# Designing an antibody Fv against PemK

The target is the mRNA interferase PemK from Gammaproteobacteria: MVKFHPKKGTLLCCDFSVGFKAPEMVKIRPVVVVSPKLPGRPELCTVVPISSVEPTPLQQYHHKMNIDSLTPRLQQTDCWAKCDMIYTVALERLDRLREKEKSGKRVYLSKQITKEDLQAIEIAILNGLGLKKFLG

The starting Fv, numbered sequentially along each chain: VH: EVQLVQSGAEVKKPGESLKISCKGSGYTFTNYGIGWVRQMPGKGLEWMGIIYTDSLDIRYSPSFQGQVTISADKSITTAYLQWSSLKASDTAMYYCARFQITIYKATLHWGQGTLVTVSS VL: DIVMTQTPLSSPVTLGQPASISCRSSQSLVDILNFEHLYWLQQRPGQPPRLLIYEADIRDSGVPDRFSGSGAGTDFTLKISRVEAEDVGVYYCMQTLKDPVTFGGGTKVEIK

Structure prediction before any mutation:
């Protein structure tokens, strides 16, 4: 369980399996933290989900993740941030990503995405909210 | 404590209808799905389908699609399994189970079972 | 559908001796987040099933440590290190990675 508000740009696992309805996110998914810690709001965090399904067509609110931003399991496939799907969630929905060593031992990781990916995600969020006037 | 209490055993004839129930208590009903599992006499477990009690979305196993109806009533925290026309081959034990898989834990609780006997 | 194949069908065991049950899935049960969607259930005679192991190797609360799960991907094992009389019953593996949920055929553990 995540006990502290994660840093903006942190790659984590988020549980959308309770209280969400399709076509909302309804599965456990990788996410990127896109909000800073806000005063008076220590138990909430805003995230965007990561998908392994290529969007067709690719929209201005999608971003293909750089491999350098991903943990080893996620690097085995192409991943896209779906920046139109913005969720504010309780910290109890968040956990570190899981990896397995060759021994079979479970390892829990978080990772800071690249600065370039975070900037691209922020731009994609503005496009998804219809806020292009703030670009430029 | 968490309990799933199923309706009592049934003895029916082919062609009759039947609706059996599974009442959940001791937890927030809409936080968990309710699945139905069939076990024919002397046989293993068969997944029939699940209802997500918050959305009332239902996902049937293909073998049971169109053969049974799964439903729920949130106001009385009860899930249902229903046949419009029973067959002798429907003779089995039927379990309801509370299913929830989270990033922290799998939660799986079972009702006591409802024995359904269909004979001419 | 994901086919789950259990062996053996029956495992007669002397009290205090180990038992080992194998489950093989027709496709990998690991998702993109490294969750393994393999579960082990115990059904004692005349009782509903009970969860023993989730995520292939994590014991549910209250399950004795003589039960252990291992394996990954498509090949999984449930071991009972020292079989006790209360362990008599049928054991099932179960997958929840893809709809529909599917079970192995069951392995009967009995005292010889």
């Amino acid at each position: 369980m995540v006990k502290f508000h994660p840093k903006k740009g942190t790659l984590l696992c988020c549980d959308f399996s309770v209280g969400f309805k399709a076509p909302e996110m309804v599965k456990i998914r990788p996410v990127v933290v896109v909000s800073p810690k806000l005063p008076g709001r220590p138990e909430l965090c805003t995230v965007v989900p990561i998908s392994s399904v290529e969007p067709t067509p690719l929209q201005q609110y999608h971003h293909k993740m750089n491999i350098d931003s991903l943990t080893p399991r996620l690097q085995q496939t192409d991943c896209w941030a779906k920046c139109d799907m913005i969720y504010t969630v309780a910290l109890e929905r968040l956990d570190r990503l899981r990896e397995k060593e060759k021994s079979g031992k479970r390892v829990y990781l978080s990772k800071q995405i690249t600065k370039e990916d975070l900037q691209a995600i922020e731009i994609a969020i503005l496009n998804g909210l219809g806020l292009k006037k703030f670009l430029g | 404590e968490v309990q799933l209490v199923q309706s009592g055993a049934e003895v029916k004839k082919p062609g009759e209808s039947l609706k059996i129930s599974c009442k959940g208590s001791g937890y927030t009903f809409t936080n968990y799905g309710i699945g139905w599992v069939r076990q024919m006499p002397g046989k293993g477990l068969e997944w029939m389908g699940i209802i997500y009690t918050d959305s009332l979305d239902i996902r049937y196993s293909p073998s049971f699609q169109g053969q049974v109806t799964i439903s729920a009533d949130k106001s009385i925290t009860t899930a249902y399994l229903q046949w419009s026309s029973l067959k002798a081959s429907d003779t089995a034990m039927y379990y309801c189970a509370r299913f929830q898989i989270t990033i922290y834990k799998a939660t799986l609780h079972w009702g006591q079972g409802t024995l359904v006997t269909v004979s001419s | 559908d994901i086919v789950m194949t259990q062996t053996p069908l029956s495992s007669p065991v002397t009290l205090g001796q180990p038992a080992s049950i194998s489950c093989r899935s027709s496709q990998s049960l690991v998702d993109i987040l490294n969750f393994e969607h393999l579960y082990w259930l115990q059904q004692r005679p005349g009782q509903p099933p009970r969860l023993l192991i989730y995520e292939a190797d994590i014991r549910d609360s209250g399950v004795p440590d003589r039960f252990s799960g291992s394996g990954a991907g498509t090949d999984f094992t449930l071991k009972i290190s020292r079989v006790e009389a209360e362990d008599v019953g049928v054991y099932y593996c179960m997958q929840t990675l893809k709809d529909p949920v599917t079970f192995g055929g069951g392995t009967k553990v009995e005292i010889k």

Every structure and binding verdict here comes from a computed prediction of the interface, not from measurement.

## The CDR-H3 loop

Q: VH Y104 rests against target M1 and E92 and hydrogen-bonds to the backbone of E92 and L94. How does VH Y104L affect recognition of the target?

A: Predicted recognition suffers, so the starting design remains the incumbent, the best so far. The leucine cannot be placed reliably, but its side chain has no way to make tyrosine's hydrogen bonds, which may explain the loss.

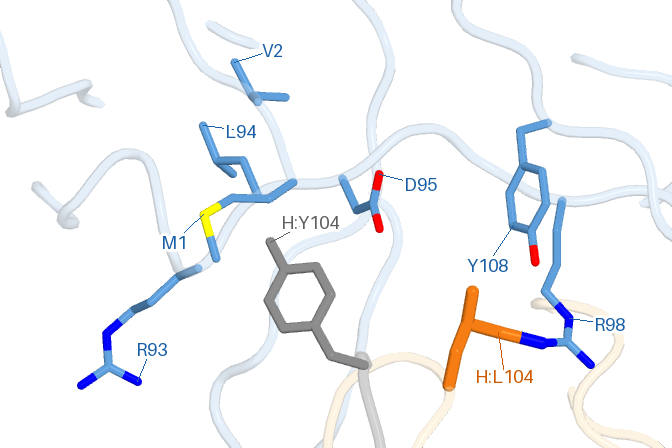
VH Y104L is shown near target M1, L94 and D95, with the old side chain gray, the new one orange and target residues blue. The close-ups each come from a single predicted structure, whose polar contacts are dashed; some don't hold up in repeat predictions, and the text doesn't count them.

Q: If VH Y104R replaced that same tyrosine, would binding suffer?

A: No, predicted binding improves, and this becomes the incumbent. Arginine keeps the target M1 contact and the backbone hydrogen bonds while adding a salt bridge to target D95. VH I103 also gains contact with target C13. The new charge pair is the likely benefit.

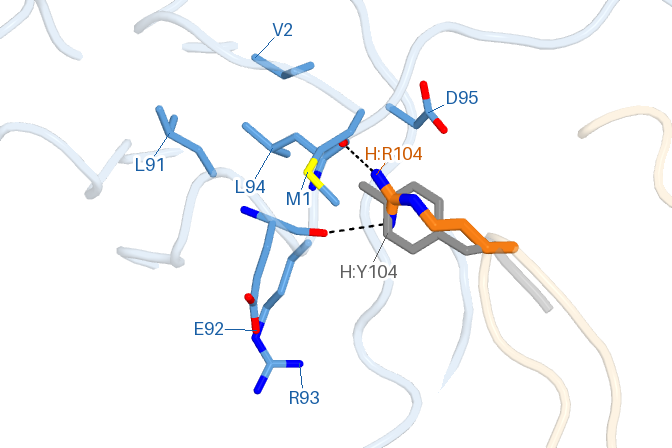
VH Y104R is shown with target M1, E92, L94 and D95.

Q: VH Q100 only grazes target V18, while VH R104 pairs with target D95. Should I worry that VH Q100R with VH R104K might wreck binding?

A: No, predicted binding is about the same, and the incumbent stays. VH R100 pairs with target D15 and packs against V18, but VH K104 keeps only the target M1 contact. Other contacts go too, including VL E36's salt bridge to target K100. A gain may be cancelling a loss, though this round cannot separate them.

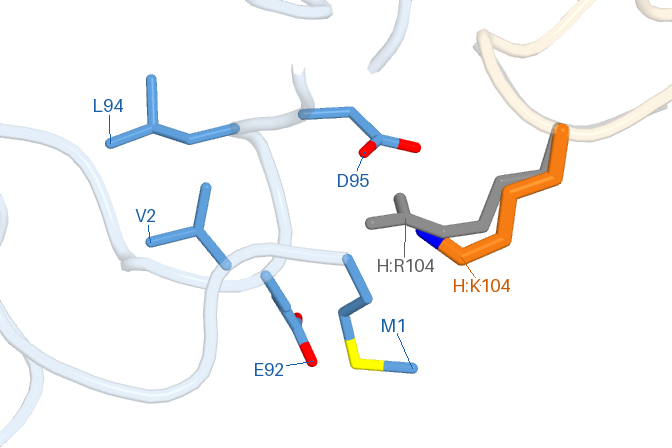
VH R104K is shown with target M1, E92, L94 and D95.

## CDR-L1 and CDR-H3

Q: VL L33, in CDR-L1, nestles against target C13, I28, R29 and P30. True or false: VL L33F would cost some binding.

A: True, the predicted loss is large, and leucine stays. No dependable pose emerges, but the rigid aromatic ring is plausibly too bulky for this patch.

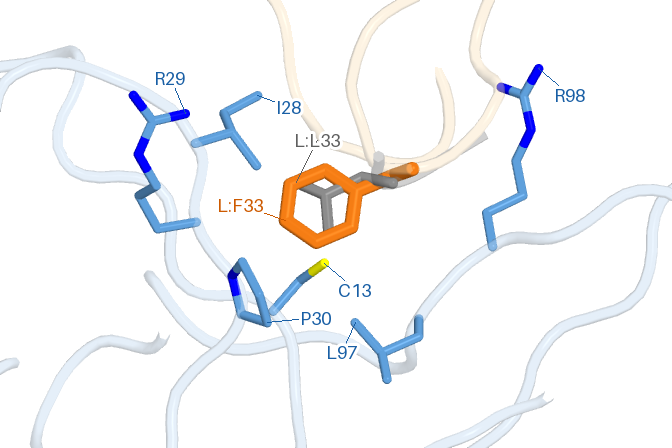
VL L33F is shown with target C13, I28, R29 and P30.

Q: VH R104 touches target M1, bonds to the backbone of E92 and L94, and pairs with D95. Suppose VH R104E were present. Would this be a poorer binder?

A: Yes, a far poorer one by prediction, so arginine stays. The new contacts are uncertain. Glutamate cannot donate arginine's hydrogen bonds, and the acidic target residues E92 and D95 probably repel it.

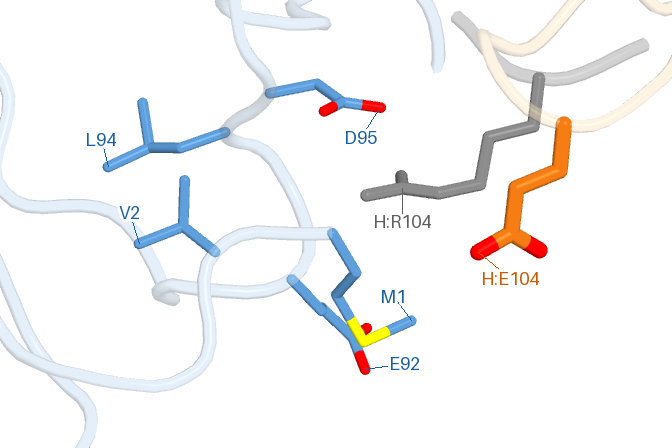
VH R104E is laid onto the earlier design's pose beside target M1, E92, L94 and D95.

Q: VL L33 sits against the patch around target I28, and VL E36 forms a salt bridge with target K100. Would the Fv bind better or worse after VL L33F plus VL E36D?

A: Far worse, the prediction says, and neither is kept. Neither residue can be placed with confidence. VL L33F is already very damaging alone, so this round says little about shortening the acid.

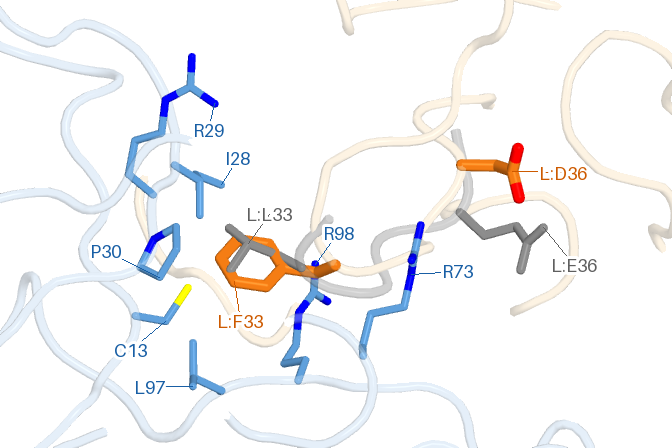
The VL L33F and VL E36D variant is shown near target C13, I28, P30 and R98.

Q: Can you help me understand how VL L33A, which trims the leucine lying against target C13, I28, R29 and P30, affects recognition?

A: Modelled recognition suffers, and the incumbent stands. Alanine reaches only target I28 and R29, while neighbouring VL I32 trades target L74 for P30 and S51. A lone methyl group probably leaves the patch underfilled.

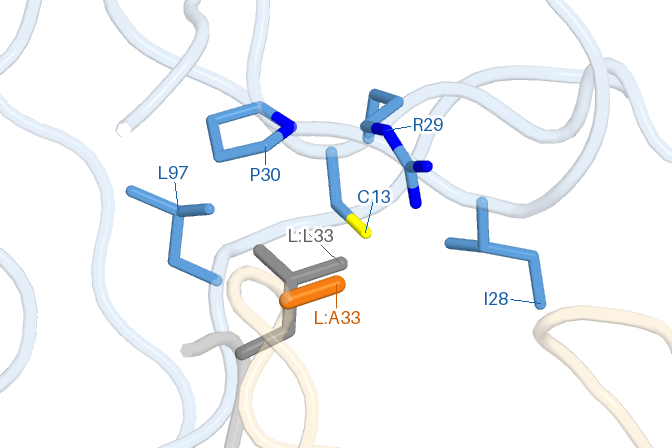
VL L33A is shown with target C13, I28, R29 and P30.

## CDR-L2 and CDR-H1

Q: VL D57, in CDR-L2, forms a salt bridge with target R106. If VL D57Y were made, would binding suffer?

A: Yes, predicted binding suffers badly, so aspartate stays. There is no trustworthy pose to inspect. Losing the negative charge is a likely cause, and tyrosine's bulk may add to it.

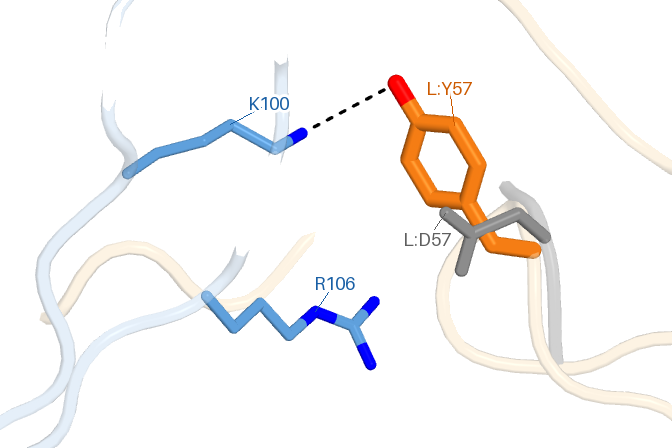
VL D57Y is shown with target K100 and R106.

Q: VH N31, in CDR-H1, leans on target V18. I'm worried VH N31Q might wreck binding. Should I be?

A: No, it seems to leave predicted binding alone, and the incumbent is unchanged. The longer amide only brushes target V18 and G19, which suggests that close packing here contributes little.

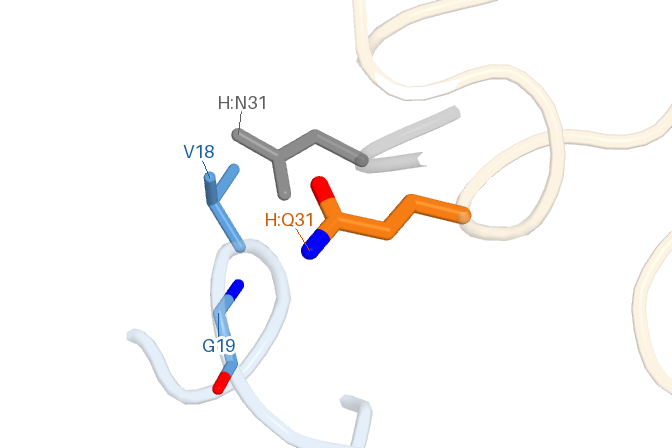
VH N31Q is shown with target V18 and G19.

Q: VL E55, in CDR-L2, makes a salt bridge to target R98 and a backbone hydrogen bond to target R106. True or false: VL E55R would cost some binding.

A: True, computed binding weakens, and glutamate stays. The backbone bond survives, but the salt bridge goes and VL F35 loses contact with target I28. A positive charge probably sits poorly between the target's arginines.

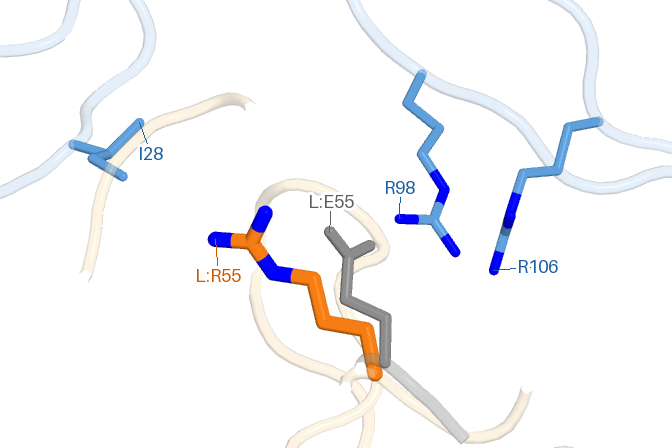
VL E55R is shown with target I28, R98 and R106.

## The VL loops and CDR-H3

Q: VL L33 still contacts target C13, I28, R29 and P30. Suppose VL L33V were present. Would this be a poorer binder?

A: No, it is predicted to be a better one, and valine joins VH R104 in the incumbent. It touches the same residues, while VH I103 loses target C13, so the contacts do not explain the gain. Given the alanine and phenylalanine results, a compact branched side chain may simply fit best.

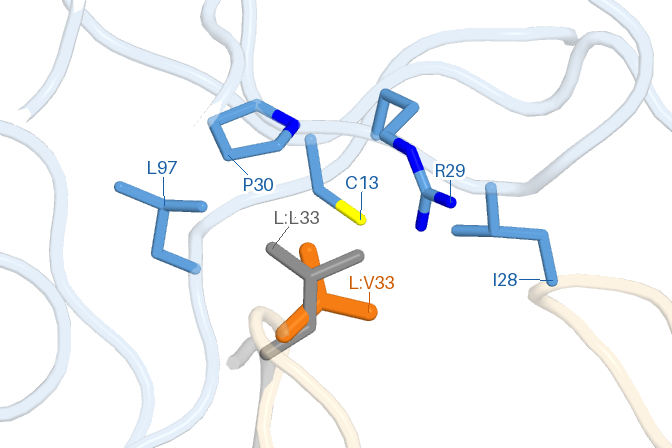
VL L33V is shown with target C13, I28, R29 and P30.

Q: VL I58, in CDR-L2, lies against target R106. Would the Fv bind better or worse after VL I58L?

A: Neither, binding is expected to be similar, and isoleucine stays. Leucine makes the same contact, as seems reasonable for an equally sized hydrophobic residue. VH R104 loses its salt bridge to target D95 without evident cost, so that bridge may not be arginine's whole advantage.

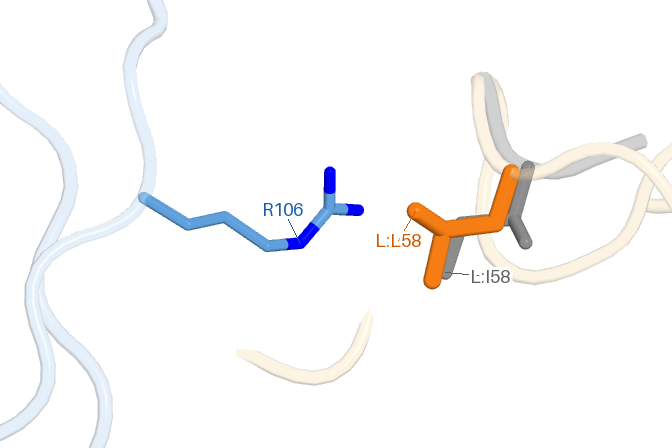
VL I58L is shown with target R106.

Q: VL F35, in CDR-L1, packs against target I28 and R98, and VL E55 now pairs with both target R98 and R106. What do VL F35Y and VL E55Y together do to recognition?

A: Predicted recognition suffers greatly, and both are dropped. VL Y35 keeps only target R98, while VL Y55 merely skims target I28, R98 and R106. VL E36 gains a salt bridge to target R106, but VL I58 loses its contact there. Removing the acid probably hurts, as with VL E55R, though either mutation could contribute.

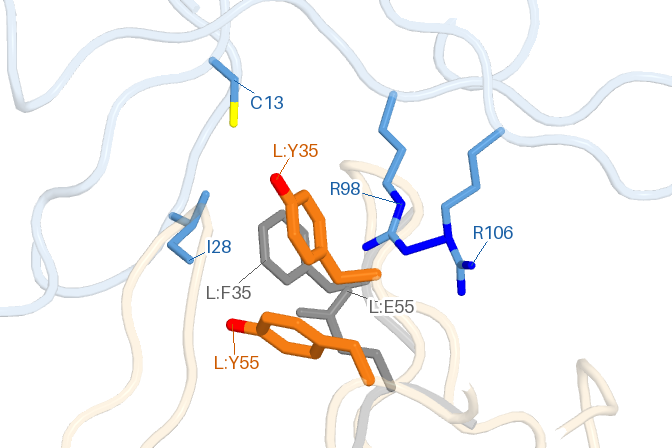
VL F35Y and VL E55Y are shown with target C13, I28, R98 and R106.

Q: VL D31, in CDR-L1, hydrogen-bonds through its backbone to target R73. If VL D31E were made, would binding suffer?

A: Yes, predicted binding falls sharply, so aspartate stays. Glutamate loses that bond and only grazes target K27, I28, R29 and R73. Nearby VL N34 also rearranges its contacts with target R73 and R98. The charge is unchanged, so the extra length may be disturbing the loop's fit.

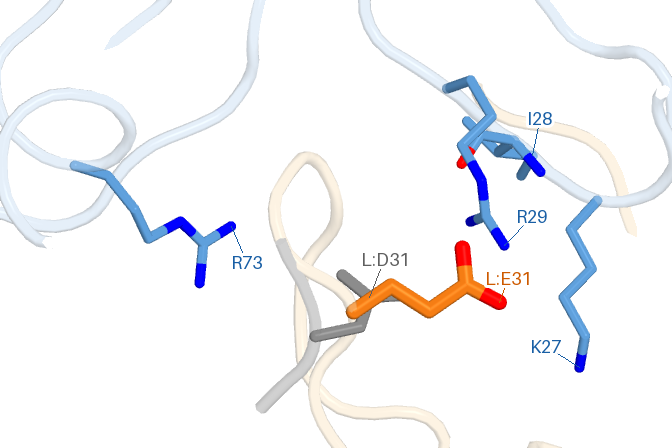
VL D31E is shown with target K27, I28, R29 and R73.

Q: VH Q100, in CDR-H3, lightly touches target V18, and VL V30, in CDR-L1, just reaches target R73. Should I worry about combining VH Q100R and VL V30L?

A: No, the pair is predicted to enhance binding and enters the incumbent. VH R100 forms a salt bridge with target D15 and packs against V18, while VL L30 still hardly meets target R73. VH D54 gains a hydrogen bond to the backbone of target G19, although VH I101 and I103 lose backbone bonds to target S17 and D15. The new salt bridge is a plausible cause, but neither mutation is tested alone.

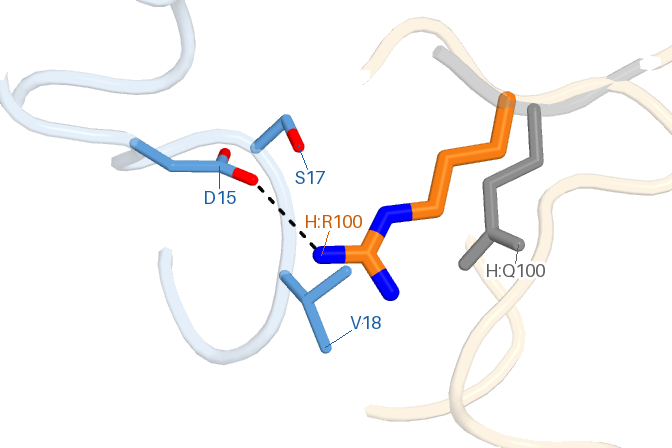
VH Q100R is shown with target D15, S17 and V18.

## The whole interface

The best design overall carries VH Q100R, VH Y104R, VL V30L and VL L33V, and is predicted to bind far better than the start: VH: EVQLVQSGAEVKKPGESLKISCKGSGYTFTNYGIGWVRQMPGKGLEWMGIIYTDSLDIRYSPSFQGQVTISADKSITTAYLQWSSLKASDTAMYYCARFRITIRKATLHWGQGTLVTVSS VL: DIVMTQTPLSSPVTLGQPASISCRSSQSLLDIVNFEHLYWLQQRPGQPPRLLIYEADIRDSGVPDRFSGSGAGTDFTLKISRVEAEDVGVYYCMQTLKDPVTFGGGTKVEIK

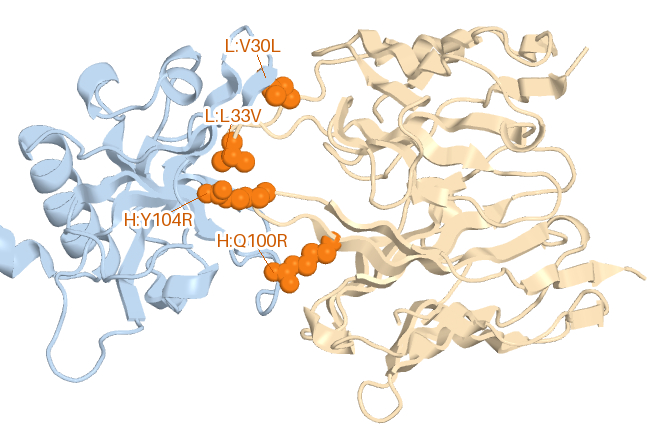
The final complex shows the target in pale blue and the Fv in pale orange, with side chains that differ from the start as orange spheres.

In CDR-H3, the predictions favor arginines facing the target's acids: VH R104 beside target D95 and, less certainly, VH R100 beside target D15. VH I103, never varied, supplies packing against target C13 and I28.

On VL, they favor acids facing the target's basic residues, with VL E55 and D57 engaging target R98 and R106. VL E36 pairs with target K100, though its value is not isolated. VL 33 does best with a medium-sized aliphatic side chain, valine ahead of leucine, and VL 31 prefers the short aspartate. VH 31 and VL 58 tolerate the conservative swaps tried.

The predictions argue against leucine or glutamate at VH 104, phenylalanine or alanine at VL 33, a longer acid at VL 31, and giving up the negative charge at VL 55 or VL 57.